# Tuning a minibinder against a Bacillaceae post-transcriptional regulator

The target is a post-transcriptional regulator from Bacillaceae, or possibly one domain of it: MWASMPEGEEEKMEKEKQKELRELLMPALQCKYDEFRLLGYEQVTIDQIWECLAQKKWKNGEERKLYELVNDILSLQIGEYMSFITMQSYKEQRLAGDDDLEAMLEELL

The starting minibinder has 63 residues: SNLAFYEALRRAGVSEEDIRAVFAAVLRQFPSRAAARRMIESYGDAPGGPDFYEMLLEVFRAQ

Predicted starting complex, target first:
């Protein structure tokens, strides 16, 4: 009697596909990482570059060819990356403080 | 390096058509056609480079 769930296997396959895709794109990601390091942003990580692109460029569910992903990585501007990092910092502060939007607005008084 | 990226794509089984499209995107990142050509010419004498060099020239000329 087998109890494995097809849905769980599908999510594992999707995560493995994303890991393999990221590994294939690593030379382009490393190039962008090195570029941002050269510009003086020592806290840059490959993970954050990937998350920035995944959330800002690749979230809409549209399938993309390999060359389109390479283009998105290589054209990423430091300003776009820093904007993403700033927004992530705000989200982490809000979750850690357990604040809602109304409470934050009241604190601005 | 660009040559290492090309070799990694080949090892992963990416089609030659898709590899050419990737390097078309790479060449478009250069500020001028002269800059892109200088990069291409650096591979003319490299060990293992003649196949990569010829592919880059074909892609460059098609742009």
């Amino acid at each position: 009697m087998w109890a494995s769930m097809p849905e769980g296997e599908e999510e594992k396959m999707e995560k493995e596909k994303q890991k393999e895709l990221r590994e294939l794109l690593m030379p382009a990601l490393q190039c962008k990482y090195d570029e941002f390091r050269l510009l003086g942003y020592e806290q840059v990580t490959i993970d954050q570059i990937w998350e920035c692109l995944a959330q800002k460029k690749w979230k809409n569910g549209e399938e993309r060819k390999l060359y389109e992903l390479v283009n998105d990585i290589l054209s990423l501007q430091i300003g776009e990356y820093m904007s993403f990092i700033t927004m992530q910092s705000y989200k982490e502060q809000r979750l850690a403080g357990d604040d809602d939007l109304e409470a934050m607005l009241e604190e601005l008084l | 390096s660009n040559l290492a990226f090309y070799e990694a794509l080949r090892r992963a089984g990416v089609s030659e058509e898709d590899i050419r499209a990737v390097f078309a995107a790479v060449l478009r990142q250069f500020p001028s056609r002269a800059a892109a050509r200088r990069m291409i010419e650096s591979y003319g004498d490299a060990p293992g480079g003649p196949d990569f060099y010829e592919m880059l020239l074909e892609v460059f000329r098609a742009q």

The site is largely helical and hydrophobic. The binder's first helix lies against target L24 and P27, while the following loop and second helix cover target L66, Y67, V70 and L74.

All structures and outcomes here are computed predictions rather than measurements. Each candidate changes the binder and is compared with the parent sequence, the best design so far.

## V to Y at position 14, V to F at position 22

Binder V14 touches target L66, and V22 sits against target L66, Y67 and V70. What do aromatic rings do here?

Predicted binding is far weaker, with no reliable placement of the binder. One or both rings may crowd the space around target L66.

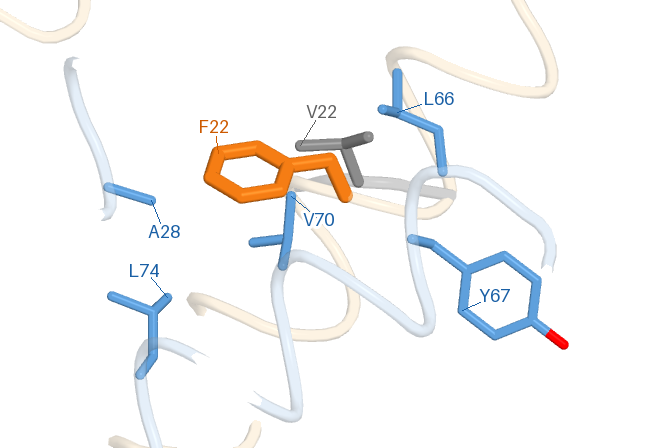
V to F at position 22, overlaid on the parent's pose, with the old side chain gray, the new one orange and target residues, including L66, Y67 and V70, blue. These views use one predicted model apiece and draw its polar contacts as dashes; the text counts only contacts that most of the models share.

## F to R at position 5

Binder F5 rests on target P27. Can arginine take its place?

The change is expected to reduce affinity sharply, and the binding position becomes uncertain. A flexible, charged side chain probably replaces a ring poorly against proline.

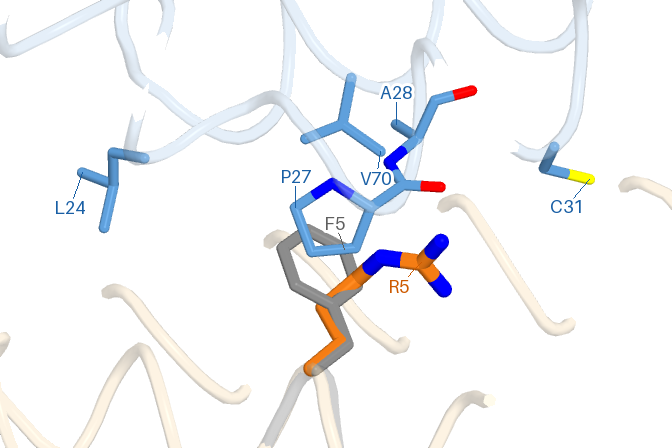
F to R at position 5, overlaid on the parent's pose near target L24, P27 and A28.

## V to W at position 14, Q to T at position 29

Binder V14 meets target L66, and Q29 meets target L74. What if the first grows while the second shrinks?

The predicted loss is large, and no dependable complex emerges. Tryptophan may be too bulky for the loop, though threonine could also contribute.

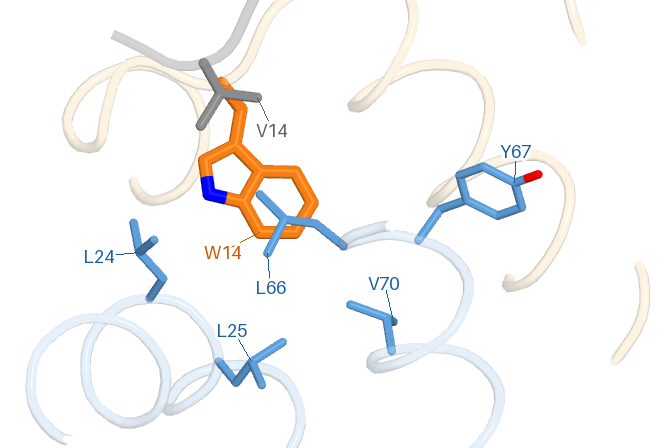
V to W at position 14, near target L24, L66 and Y67.

## F to Y at position 5, L to Y at position 9

Binder F5 and L9 cover target P27 and L24, respectively. How do two tyrosines compare?

Predicted affinity is much lower, and the binder's placement is unresolved. Burying hydroxyl groups without partners could be costly, as could extra bulk at position 9.

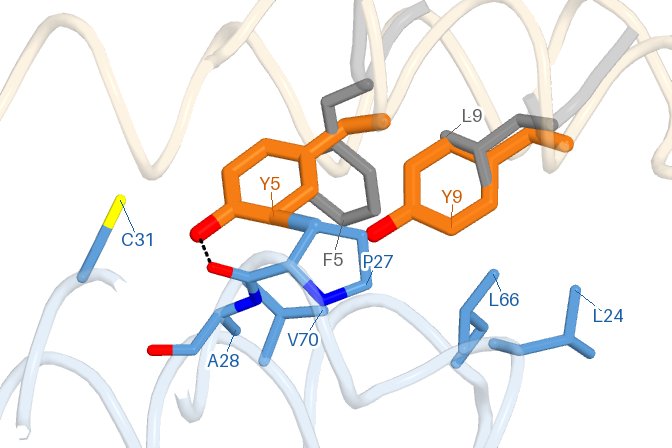
F to Y at position 5 and L to Y at position 9, near target L24, P27 and L66.

## A to L at position 12, Q to R at position 29

Binder A12 grazes target L24, while Q29 leans on target L74. What comes of longer side chains at both?

The result is a large predicted loss. With no trustworthy arrangement to inspect, the contacts offer no explanation.

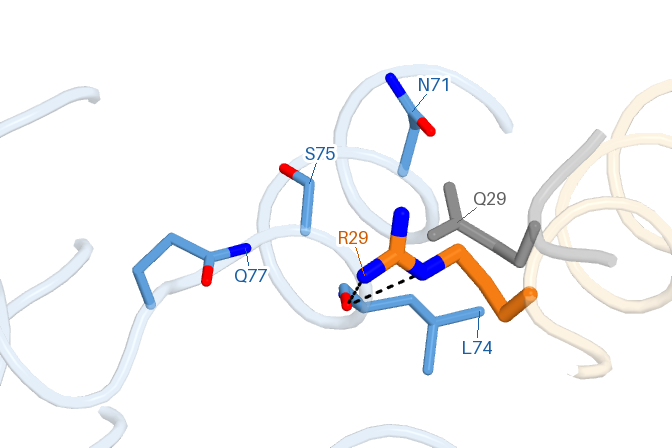
Q to R at position 29, near target N71, L74 and S75.

## F to K at position 5

How does lysine fare where binder F5 meets target P27?

Predicted binding is much weaker, and the binder has no clear position. As with arginine, a charge seems poorly suited to this nonpolar contact.

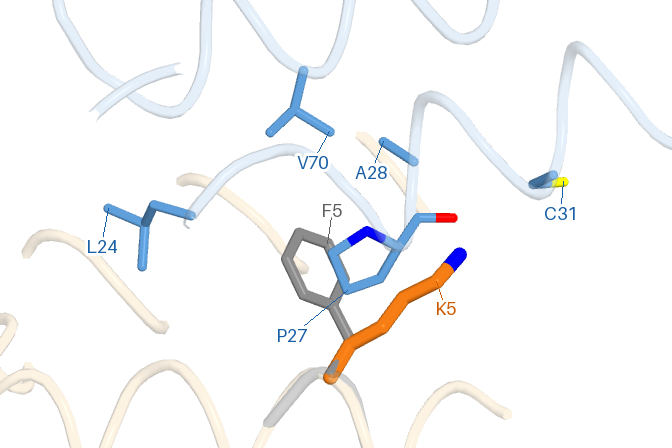
F to K at position 5, overlaid on the parent's pose near target L24, P27 and A28.

## A to Q at position 8

Binder A8 only brushes target L24. What does a longer, polar side chain do?

It is expected to enhance affinity, and this candidate becomes the parent sequence. Q8 hydrogen bonds to the backbone of target E23 and L24 and lies against P27. Its amide probably helps by engaging polar groups that alanine's methyl cannot.

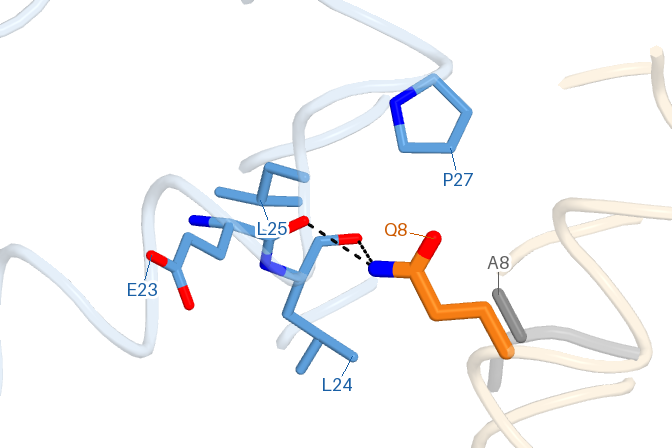
A to Q at position 8, near target E23, L24 and P27.

## D to E at position 18, V to Y at position 26

Binder D18 scarcely reaches target K65, and V26 skims target V70 and L74. Does more reach matter?

Predicted affinity is far lower. Yet E18 touches target L66 and hydrogen bonds to its backbone, while Y26 meets target L74. These added contacts do not explain the loss.

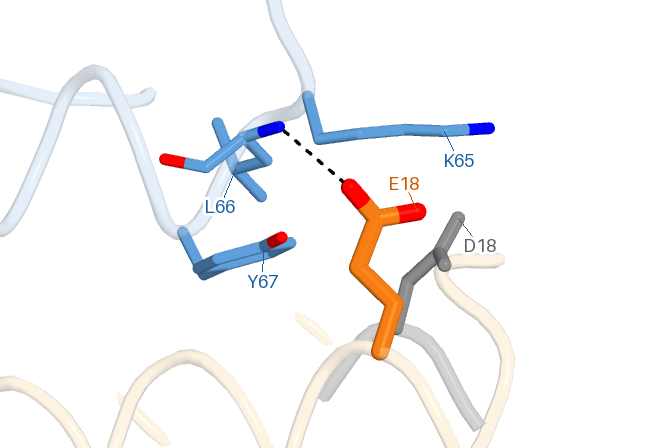
D to E at position 18, near target K65, L66 and Y67.

## L to F at position 9, V to A at position 26

Binder L9 presses on target L24, while V26 lightly touches target V70 and L74. What if position 9 gains bulk and 26 loses it?

A large predicted loss follows, with no convincing bound arrangement. The ring may fit poorly, or alanine may remove useful packing.

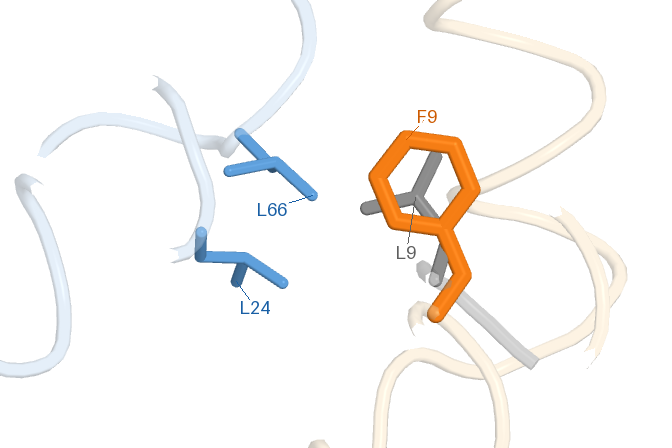
L to F at position 9, overlaid on the parent's pose near target L24 and L66.

## Q to M at position 8, A to T at position 12

Binder Q8 bonds to the backbone of target E23 and L24 and touches P27, while A12 grazes target L24. How do methionine and threonine compare?

They are expected to reduce affinity greatly. Both contact target L24, and M8 also meets target P27, but the hydrogen bonds disappear. The added packing apparently cannot compensate.

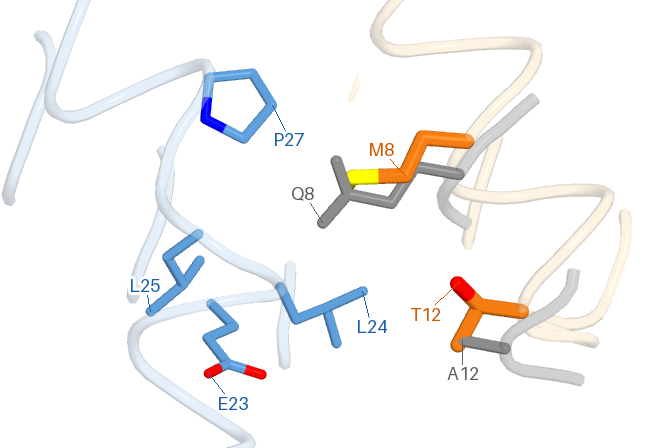
Q to M at position 8 and A to T at position 12, near target E23, L24 and P27.

## F to M at position 5

Can a flexible hydrophobic chain stand in for binder F5 on target P27?

Predicted binding is far weaker. M5 reaches target P27 and V70, but binder Q8 loses its bond to the target L24 backbone. Hydrophobicity alone seems insufficient here, and a ring's shape may matter.

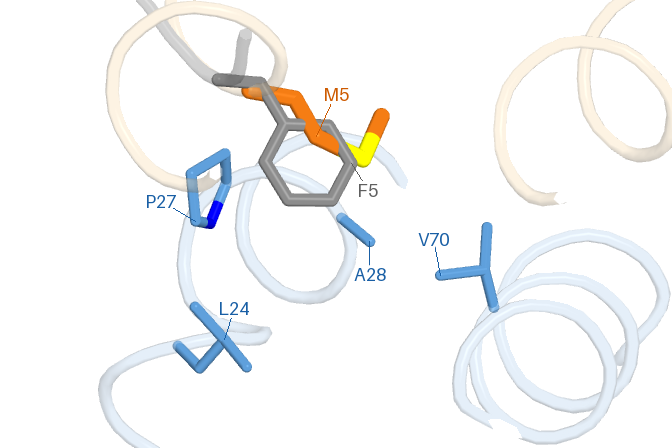
F to M at position 5, near target L24, P27 and V70.

## Q to V at position 8, Q to M at position 29

Binder Q8 bonds to the target backbone at E23 and L24 and touches P27. Binder Q29 now hydrogen bonds to target N71 as well as meeting L74. What if both turn nonpolar?

Predicted affinity is lower. V8 contacts target L24, M29 keeps target L74, and binder F5 gains target A28. Losing the glutamines' hydrogen bonds is a plausible cause.

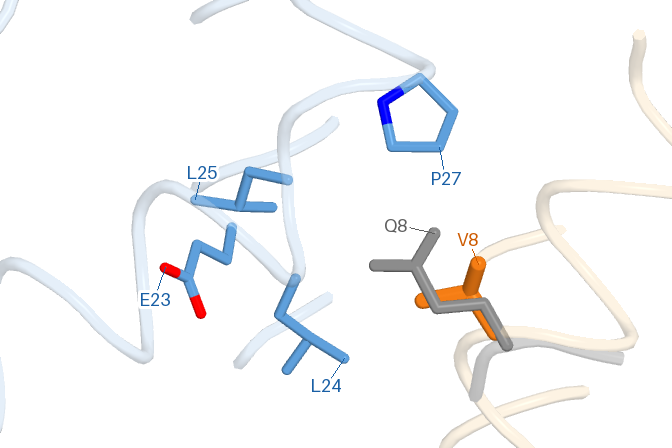
Q to V at position 8, near target E23, L24 and P27.

## A to E at position 12, V to L at position 26

Binder A12 has only glancing contact with target L24, as V26 does with target V70 and L74. How do glutamate and leucine fare?

The pair brings a large predicted loss and leaves the complex uncertain. Charge beside target L24 or crowding at binder position 26 could be responsible.

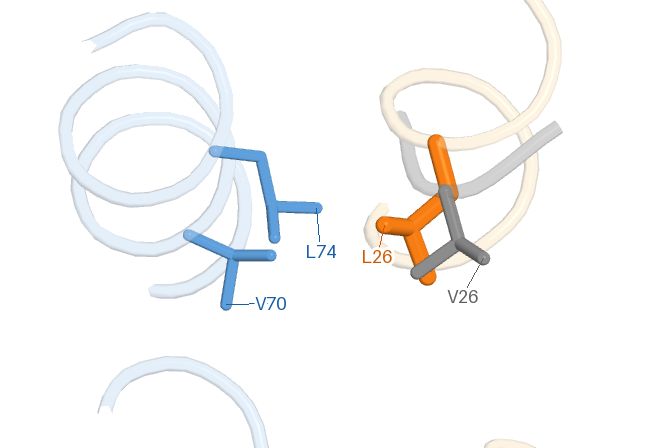
V to L at position 26, near target V70 and L74.

## V to Y at position 14, Q to Y at position 29

Binder V14 sits on target L66, while Q29 engages target N71 and L74. Does tyrosine suit these positions?

Predicted binding is much weaker, with no settled placement. Every candidate with a ring at 14 has fared similarly, suggesting limited room, though none isolates that change.

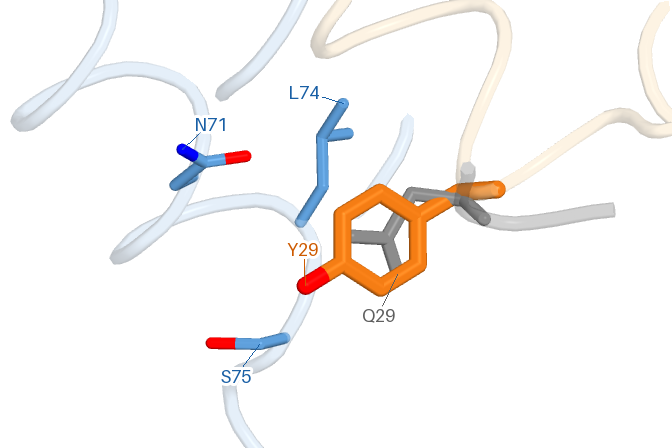
Q to Y at position 29, near target N71, L74 and S75.

## F to W at position 5, G to R at position 44

Binder F5 rests on target P27, while G44, in the third helix, has no consistent target contact. What do tryptophan and arginine bring?

They bring a predicted gain, and both enter the parent sequence. W5 spans target P27, A28 and V70 and hydrogen bonds to the L24 backbone. Binder Q8 gives up its own bond there and its P27 contact, while binder D18 gains a salt bridge with target K65.

Tryptophan's broad ring and NH donor offer a likely explanation. R44 makes no lasting target contact, but could contribute by stabilizing its helix.

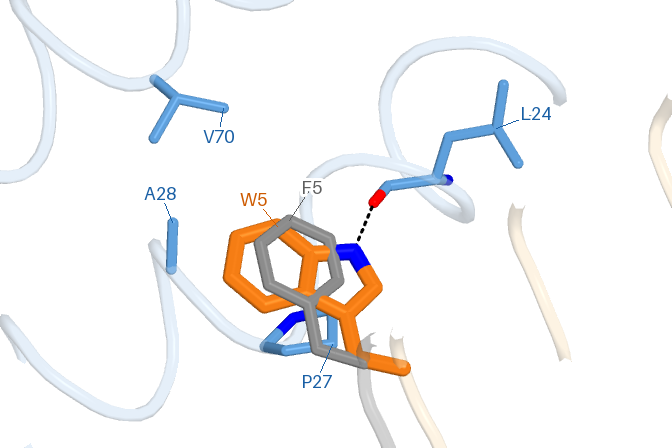
F to W at position 5, near target L24, P27, A28 and V70.

## L to I at position 9, V to S at position 14

Binder L9 covers target L24, and V14 covers target L66. How much do different branching and a small polar group matter?

Predicted affinity is far lower. The binder shifts, I9 meets target L66 instead of L24, and S14 hardly reaches L66. Disrupted hydrophobic packing is the likely cost.

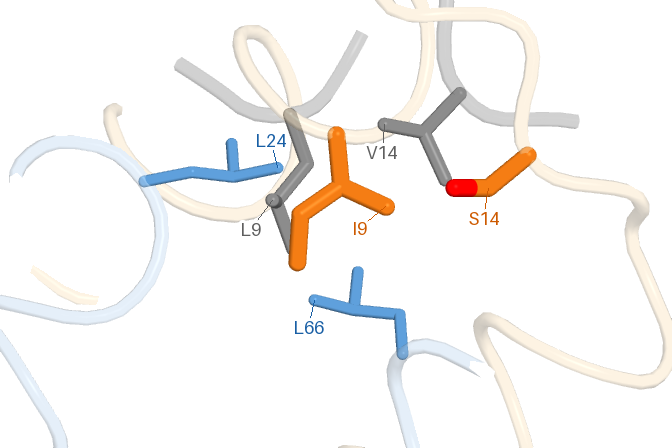
L to I at position 9 and V to S at position 14, near target L24 and L66.

## L to P at position 9, R to L at position 28

Binder L9 touches target L24, and binder R28 hydrogen bonds to target N71. What happens with proline and leucine?

The predicted loss is large, and the binder cannot be placed reliably. Proline may disrupt the first helix, and leucine's side chain cannot form arginine's hydrogen bond.

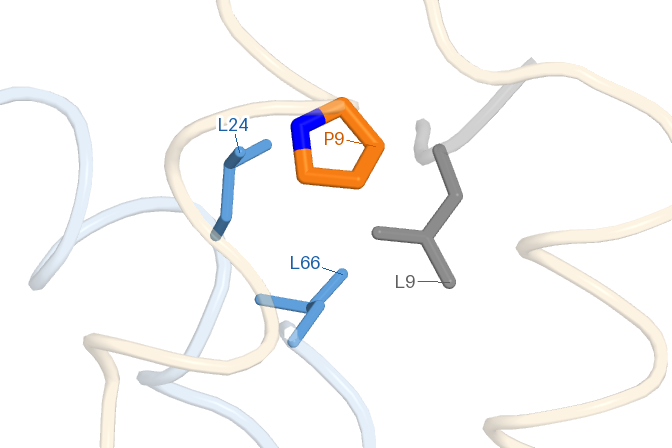
L to P at position 9, overlaid on the parent's pose near target L24 and L66.

## A to V at position 25, Q to H at position 29

Binder A25 sits loosely over target Y67, V70, N71 and L74, while Q29 at this stage just rests on L74. How do valine and histidine compare?

Predicted binding is stronger, and both changes carry forward. V25 nestles against target Y67, V70 and N71. H29 hydrogen bonds to target N71 and contacts L74 and S75. Filling a gap and adding a polar contact may both help, though their effects cannot be separated.

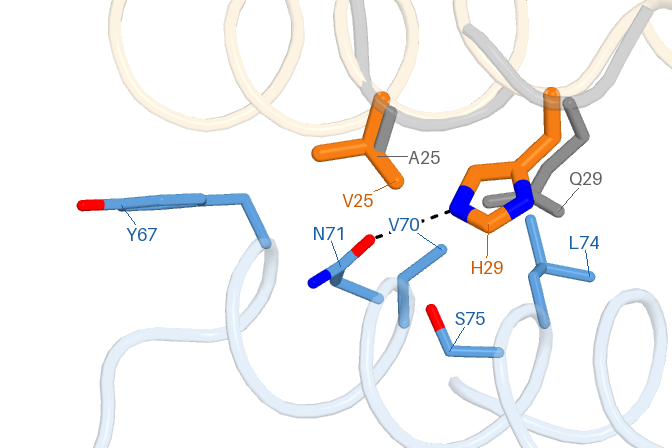
A to V at position 25 and Q to H at position 29, near target Y67, V70, N71, L74 and S75.

## Q to I at position 8, L to W at position 9

Binder Q8 bonds to the target E23 backbone, and both Q8 and L9 touch target L24. What does more hydrophobic bulk do?

It is expected to reduce affinity substantially. I8 only brushes target P27. W9 contacts target L24, L66 and V70 and bonds to the L24 backbone, while binder W5 loses its L24 bond and V70 contact. The tryptophans appear to compete for one patch.

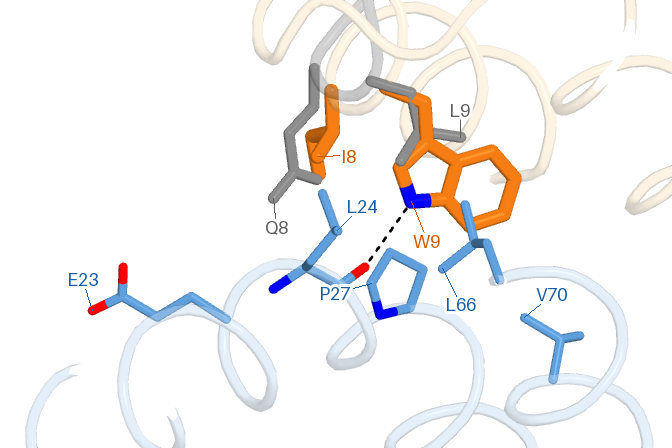
Q to I at position 8 and L to W at position 9, near target E23, L24, P27, L66 and V70.

## What this target wants from a binder

The best design overall is: SNLAWYEQLRRAGVSEEDIRAVFAVVLRHFPSRAAARRMIESYRDAPGGPDFYEMLLEVFRAQ

It carries W5, Q8, V25, H29 and R44. Its interface is modelled with confidence, and predicted binding is far stronger than at the start.

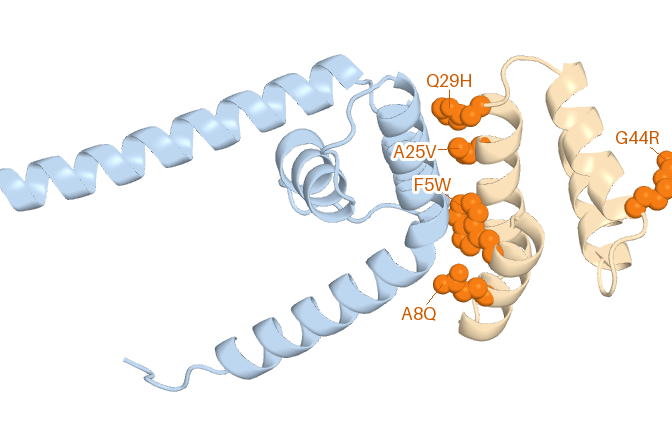
The final complex, with the target pale blue, the binder pale orange and side chains that differ from the start as orange spheres.

On the binder's first helix, the predictions favor packing combined with hydrogen bonds to the target backbone. Tryptophan at 5 covers target P27 and bonds to L24, glutamine at 8 bonds to target E23, and leucine at 9 rests on target L24.

In the loop and second helix, they favor compact nonpolar residues (V14, A21, V22 and V25) over target L66, Y67 and V70, although binder A21 is never varied. Polar partners flank this patch, with binder D18 at target K65 and binder H29 at target N71.

The predictions argue against a positive charge or methionine at binder position 5. They also disfavor nonpolar replacements for Q8, rings at 14 or 22, and the replacements tried for L9 and V26, though that evidence comes from paired changes. Extra contacts alone do not ensure a predicted gain, especially when they displace a neighbor's hydrogen bond.